# Editing a minibinder against a Parabacteroides DUF669 protein

The target is a DUF669 domain-containing protein from Parabacteroides.

Target sequence: MAKNKSKQNQFQLLSPEKYIRLKARNLPIEVCYVSDDWKDERGAVAEVIVVRRHAGGNYTFGVYVVDTLCLGVKHSVYRFNVPPDEYDDFVERTATDCGIKISYNEAHNFIYGAIAFAEEFGIKPDKSFALTQYILEEDTEEIPLIEYKYGRGGRPHLVAETSLEASKYIPILEESTGGDFGLEILEDRDVFDDDEFDDDEFDDEYDEEDNKTM

Starting binder: MDRVIEEFLERLRTARMPSSVLAPVRAILEALRRRYGDGPPTLELDVNRDERPDPDGDGRVEIVTYRFTATFRNGDEEHTRTFEVIERRPADDE

The two are predicted to dock like this:
Amino acid sequence: MAKNKSKQNQFQLLSPEKYIRLKARNLPIEVCYVSDDWKDERGAVAEVIVVRRHAGGNYTFGVYVVDTLCLGVKHSVYRFNVPPDEYDDFVERTATDCGIKISYNEAHNFIYGAIAFAEEFGIKPDKSFALTQYILEEDTEEIPLIEYKYGRGGRPHLVAETSLEASKYIPILEESTGGDFGLEILEDRDVFDDDEFDDDEFDDEYDEEDNKTM
Amino acid sequence: MDRVIEEFLERLRTARMPSSVLAPVRAILEALRRRYGDGPPTLELDVNRDERPDPDGDGRVEIVTYRFTATFRNGDEEHTRTFEVIERRPADDE
Repeated sequence: MAKNKSKQNQFQLLSPEKYIRLKARNLPIEVCYVSDDWKDERGAVAEVIVVRRHAGGNYTFGVYVVDTLCLGVKHSVYRFNVPPDEYDDFVERTATDCGIKISYNEAHNFIYGAIAFAEEFGIKPDKSFALTQYILEEDTEEIPLIEYKYGRGGRPHLVAETSLEASKYIPILEESTGGDFGLEILEDRDVFDDDEFDDDEFDDEYDEEDNKTM
Repeated sequence: MDRVIEEFLERLRTARMPSSVLAPVRAILEALRRRYGDGPPTLELDVNRDERPDPDGDGRVEIVTYRFTATFRNGDEEHTRTFEVIERRPADDE
């Protein structure tokens, strides 16, 4: 009566990405967590975790970094088919900063509201969301609407954590708003390496072989 | 890259403008340059700096606002645009 384990593994081994895209929405949602500061209008970023449970007791979950002032889903990651002991360890490590339980409806609307706000200004979710969205339910009118506040005073407000982030989003915001956006930077934290990397890399125009304006 | 923008950024750097502020200033100036078109432009850039405690920071956070006025001149046309860069940092204290 014993089944061939390699044959079962062969038939059950969808790649994590294919499973999430095709099957993850069939898994029941177990719990949602959000970071302690998720409604703080002064902060830019909250984390949301959406957890689904497999029939065998393992977990698949997404972690969504949500920028409520400007960028929508700024980044996301997933974990697929995680055993209970590993999952419990993850929950324990995250409970300090991201341990508030919320309903799925609250998590869903918070994430998609931030996305909708960012899209008003031409900013799409990070490309990681193309897959991790399938850990969420489809965004339909069947999900009761909860409205949250986004932006600062109704305007997009970019809090740039790096020079790269600023360079990426400022042109988009200039074009979409005509300059009607807030811009805040985090101070360089006395990173003495900042002089070693950032300034030299911005001076890489010395690579004249790629420069056609000689 | 636009030599005029680079010259102004270098002057800001020499005046000890933080590198974290220079990157967004470059991005805005380049976006404005593209919007206002061709020709050998001139650029004038005025900078005003304002510093105040963050009212929500319990005396530990300082808000520094750099207010820029950029004037692009291209032949007979002149375009002036203001923009701000806000930096939130720990207060300088003992």

Every structure and outcome here is computed, and none is measured.

## E6R + R35A + D56K

Predicted affinity after E6R + R35A + D56K turns out much lower, and the complex cannot be modelled reliably. In the starting binder, Arg35 on helix 2 holds the target's Glu174 through a salt bridge and a backbone hydrogen bond, which alanine's side chain cannot supply. D56K puts a positive charge where the binder's loop paired with target Arg42, while Glu6 had no lasting contact. Either lost pairing could matter, and the starting binder remains the baseline.

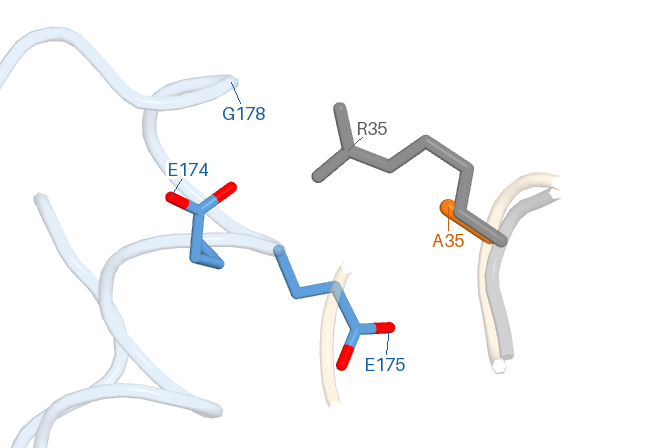
R35A overlaid on the earlier pose near Glu174, Glu175 and Gly178, with the old side chain gray, the new one orange and target residues blue. These views use one predicted model apiece and draw its polar contacts as dashes; the discussion ignores those that don't recur across predictions.

## L32M + R81Y + V85Y

In the model, L32M + R81Y + V85Y seems to bind less strongly than the baseline, with no trustworthy placement. Binder Leu32 only grazed target Glu174. On strand 3, Arg81 paired with that glutamate and hydrogen-bonded to the target's Gly178 backbone, while Val85 rested against target Ile185. The tyrosines remove a useful charge and may crowd the strand, so I suspect them, though neither is tested alone.

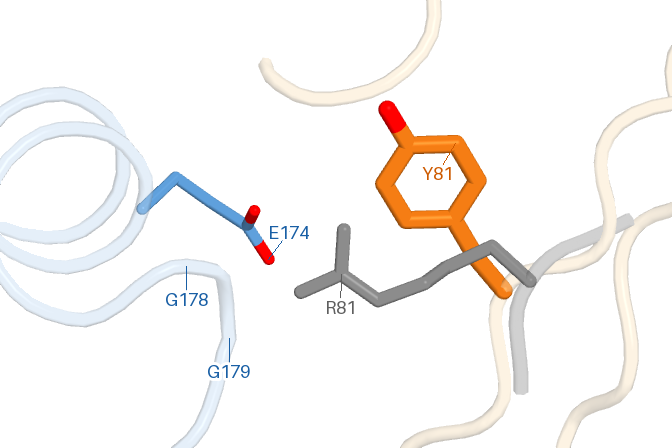
R81Y overlaid on the earlier pose beside target Glu174, Gly178 and Gly179.

## L32R + R49I + E87L

Computed for L32R + R49I + E87L: much tighter binding. The binder's new Arg32 forms a salt bridge with target Glu174. On strand 3, Leu87 keeps the contacts with target Ile185 and Glu187 but removes a negative charge that sat close to Glu187. Neighbouring Arg88 gains backbone hydrogen bonding to Glu187, extending the pairing between binder and target strands.

Position 49 has no steady contact either way, and binder Val21 and Val85 lose touch with Ile185. Better charge matching is the likely explanation, though the credit cannot be divided. All three edits enter the baseline.

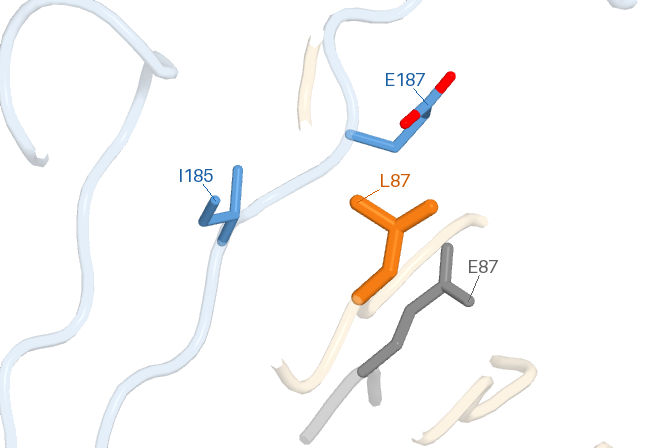
E87L beside target Ile185 and Glu187.

## S20V + L45Q

Modelled affinity following S20V + L45Q comes out higher. On helix 2, Ser20 hydrogen-bonded to target Glu187, whereas Val20 nestles against Ser163 and Ile185. Covering that hydrophobic isoleucine may be worth more than an exposed hydrogen bond. Binder Arg35 also recovers its hold on Glu174, although Asp56 loses its salt bridge to target Arg42. Position 45, on strand 1, stays off the interface. Both edits are carried forward.

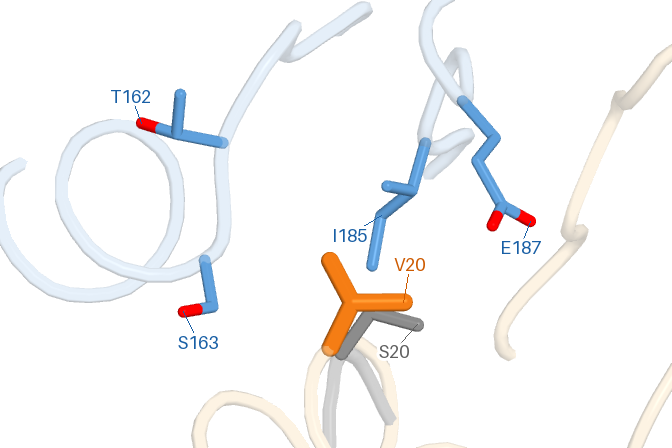
S20V among target Thr162, Ser163, Ile185 and Glu187.

## R35Y

The R35Y variant is predicted to bind less strongly than the baseline. Arg35 reached both the carboxylate and the backbone of target Glu174, but tyrosine finds no stable partner and the binder repositions. Binder Arg81 picks up a salt bridge to Glu174, apparently without making up the loss. The site seems to need arginine's charge and reach more than bulk.

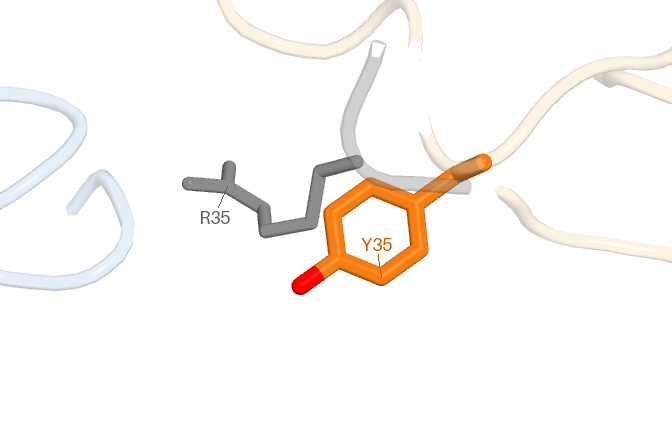
R35Y, with the earlier binder overlaid on the new pose and no target residue close enough to draw.

## P24D + E84N

Computed for P24D + E84N: much weaker binding. Pro24 on helix 2 lay against target Ser163, Ala166 and Ile185. Aspartate instead hydrogen-bonds to Ser167 and touches Ile170, and the binder moves, pulling its Val20 off Ile185 and its Ala27 off Ile170. A charge is probably costly on this largely nonpolar patch. Binder position 84 only brushes Leu183 before and after, making it the less likely cause.

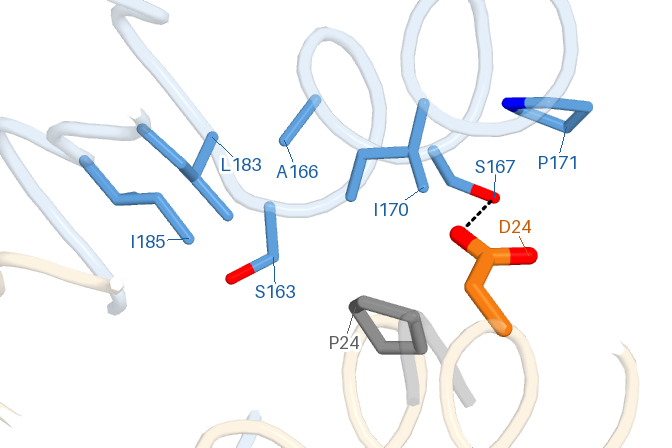
P24D with target Ser163, Ala166, Ser167, Ile170, Pro171, Leu183 and Ile185.

## P24W + I86H

Expected affinity after P24W + I86H is far lower, and no dependable complex emerges. Tryptophan may be too large for the space the binder's Pro24 occupied. Binder Ile86 formed backbone hydrogen bonds with target Leu183 and Ile185 and leaned on Glu184. Histidine has the same backbone atoms but favors a strand less, so either edit could be responsible.

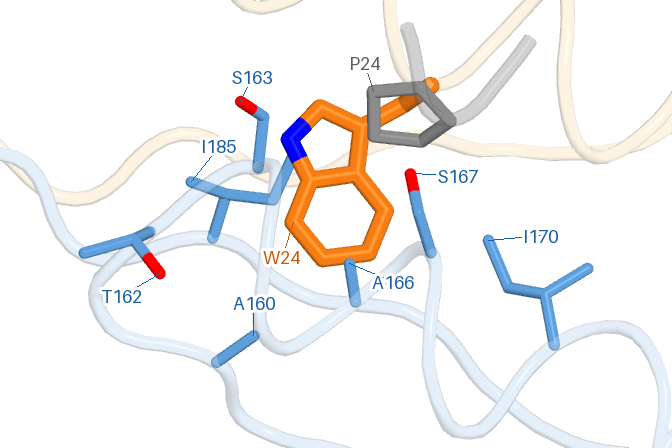
P24W overlaid on the earlier pose, with target Ser163, Ala166, Ile170 and Ile185 among the residues drawn.

## R32L + I86T + L87E

It seems from the model that R32L + I86T + L87E binds far less strongly than the baseline, with no reliable placement. Two edits are reversions: Leu32 cannot form the salt bridge to target Glu174, and Glu87 returns an acid to the vicinity of target Glu187. That fits the earlier charge argument, but Thr86 also makes the binder's pairing strand more polar and may share the blame.

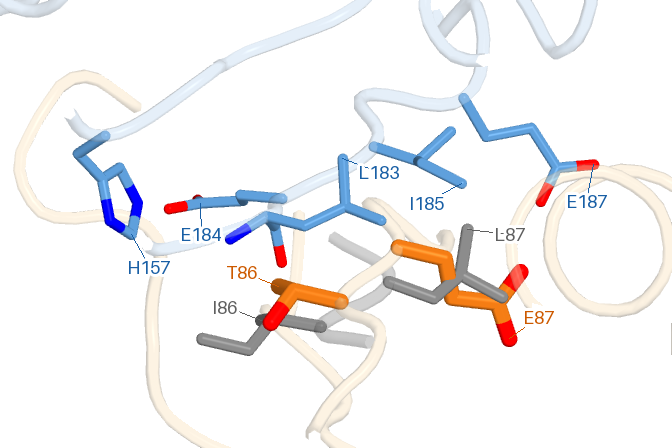
I86T and L87E overlaid on the earlier pose beside target His157, Leu183, Glu184, Ile185 and Glu187.

## R35K + R89H

Computed for R35K + R89H: much weaker binding. Lys35 keeps the positive charge yet fails to hold target Glu174, perhaps because it lacks arginine's broad hydrogen-bonding head. On strand 3, Arg89 lay against target Glu187, while histidine only skims Asp188. The binder settles differently, and its Arg88 loses backbone pairing with Ile185 and Glu187. Both helix and strand suffer, so this is no clean test of lysine.

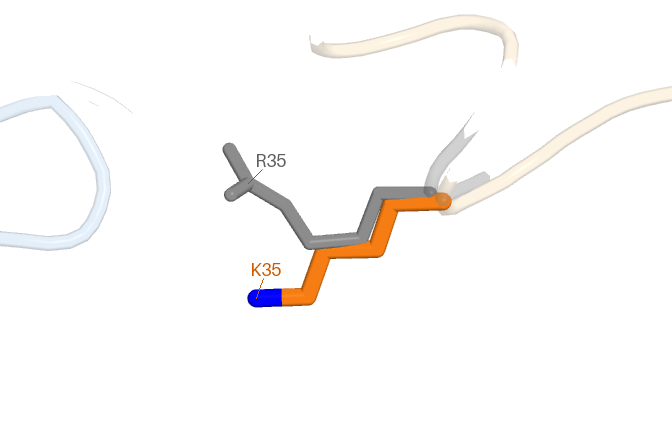
R35K, with the earlier binder overlaid on the new pose and no target residue near enough to show.

## A31I

Predicted affinity following A31I turns out higher. Ala31 on helix 2 touched only target Glu174, and isoleucine reaches Pro171 as well. The larger nonpolar side chain probably fills space between the two helices, even though binder Pro24 and Ala27 give up some contacts. This single edit joins the baseline.

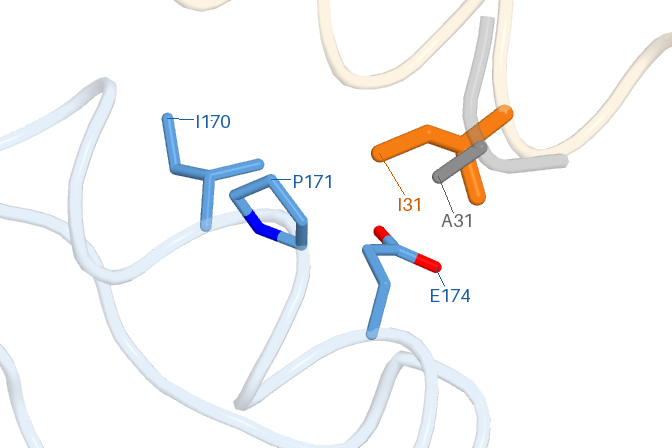
A31I next to target Ile170, Pro171 and Glu174.

## R16G

The R16G variant is expected to bind about as strongly as the baseline. This binder loop position has no persistent target contact as either residue, which fits the neutral result. Arg16 stays.

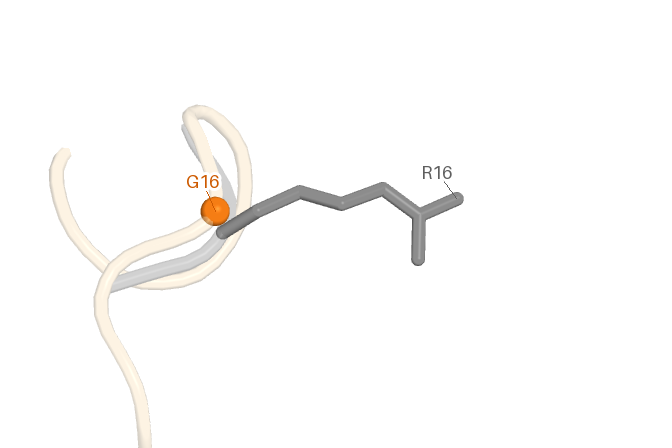
R16G, with no target residue close enough to draw.

## P24V

Computed for P24V: essentially unaltered binding. In the current baseline, binder Pro24 touches target Ile170. Valine keeps that contact and adds Leu183, without a clear benefit. Set beside the aspartate and tryptophan designs, this suggests that a compact nonpolar residue is enough here. Pro24 stays.

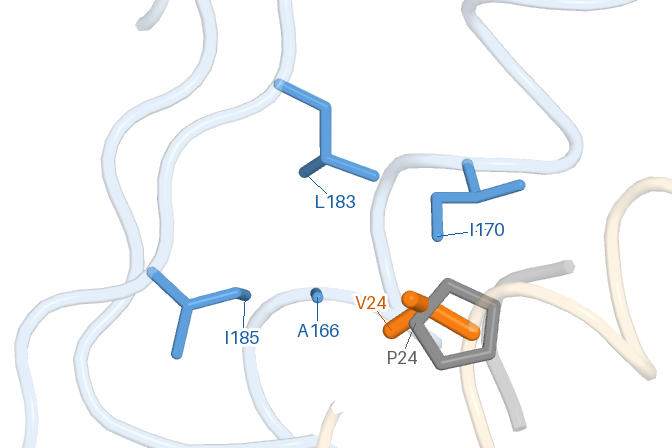
P24V among target Ala166, Ile170, Leu183 and Ile185.

## A15R

Modelled affinity after A15R is about the same. Neither residue at this helix 1 position engages the target, so an extra positive charge seems to offer little without a partner in reach. The baseline keeps Ala15.

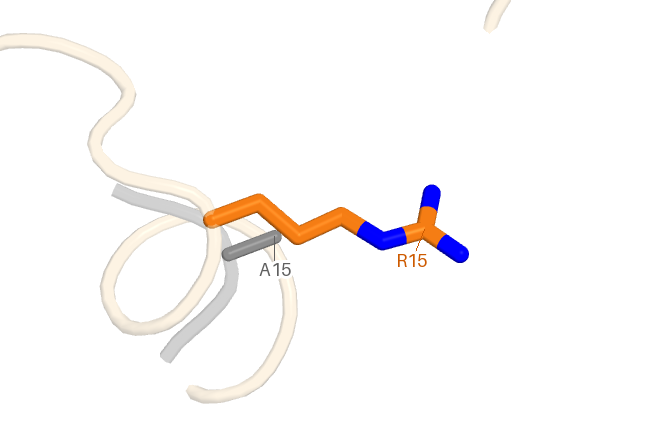
A15R, with no target residue near enough to show.

## I31H + R88H + D92W

The I31H + R88H + D92W variant is predicted to bind less strongly than the baseline. Binder His31 trades target Pro171 for Glu175. His88 replaces the salt bridge to target Glu184 with a hydrogen bond and loses backbone pairing with Glu187. In the binder's tail, Asp92 paired with target Arg189, while tryptophan finds no partner. Arg35 also loses its salt bridge to Glu174, so the decline may be cumulative.

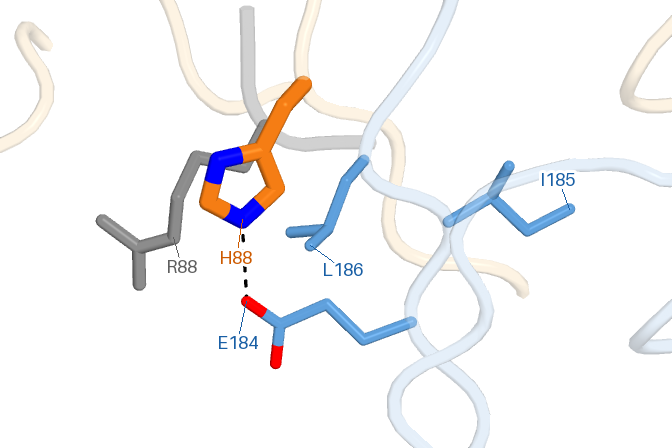
R88H beside target Glu184, Ile185 and Leu186.

## R35Q

Computed for R35Q: weaker binding. Glutamine can donate hydrogen bonds, but it is shorter and neutral, and it keeps neither of Arg35's links to target Glu174. As with tyrosine, binder Arg81 steps in to pair with the glutamate, apparently without compensating. These two single edits make the clearest case for Arg35.

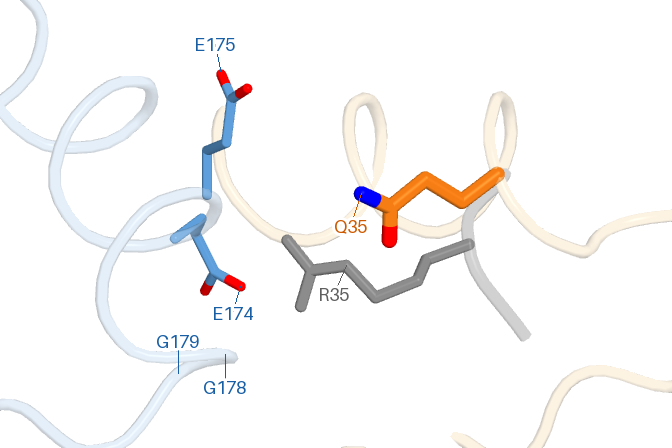
R35Q near target Glu174, Glu175, Gly178 and Gly179.

## V20I + I31V + R32I

Expected affinity following V20I + I31V + R32I comes out lower. Binder Ile20 keeps target Ile185 but exchanges Ser163 for Glu187, and Val31 retains both Pro171 and Glu174. Ile32 gives up arginine's salt bridge to Glu174 and its hydrogen bond to the target's Gly179 backbone. The binder moves, and its Arg35 loses its salt bridge too. R32I is the likeliest cause, though it is not isolated.

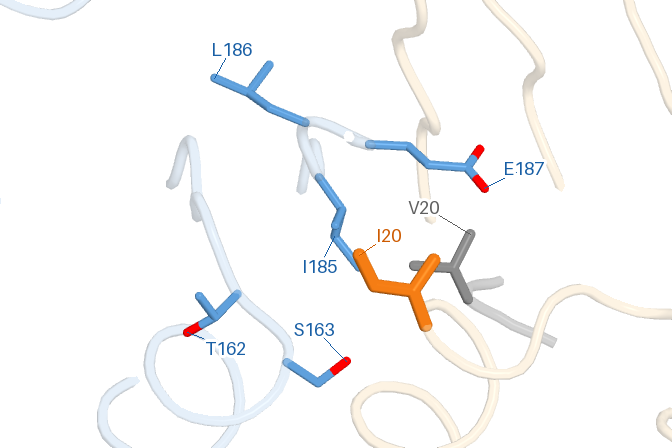
V20I with target Thr162, Ser163, Ile185, Leu186 and Glu187.

## What this target wants from a binder

The best design carries S20V + A31I + L32R + L45Q + R49I + E87L. It is predicted to bind far more strongly than the start, with a confidently modelled interface.

Final binder: MDRVIEEFLERLRTARMPSVVLAPVRAILEIRRRRYGDGPPTLEQDVNIDERPDPDGDGRVEIVTYRFTATFRNGDEEHTRTFEVILRRPADDE

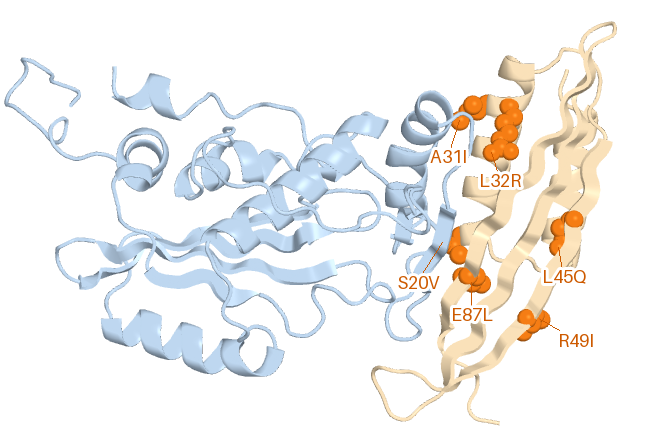
The final complex, with the target pale blue, the binder pale orange and side chains that differ from the start as orange spheres.

On binder helix 2, the predictions favor arginines at 32 and 35, both engaging target Glu174. They also favor a nonpolar face: Val20 against target Ile185, proline or valine at 24 and Ile28 against Ile170, and Ile31 against Pro171.

On binder strand 3, they favor hydrophobic Val85, Ile86 and Leu87 along the target's Leu183 to Ile185, with residues 86 and 88 supplying the backbone pairing. Arg88 and Asp92 complement target Glu184 and Arg189, and Arg89 lies against Glu187.

The predictions argue most directly against replacing Arg35. Combined edits also suggest avoiding charge or great bulk at 24, an acid at 87, polar residues at 86 and the loss of Arg32. The edits tried at 15 and 16, away from the interface, make little predicted difference.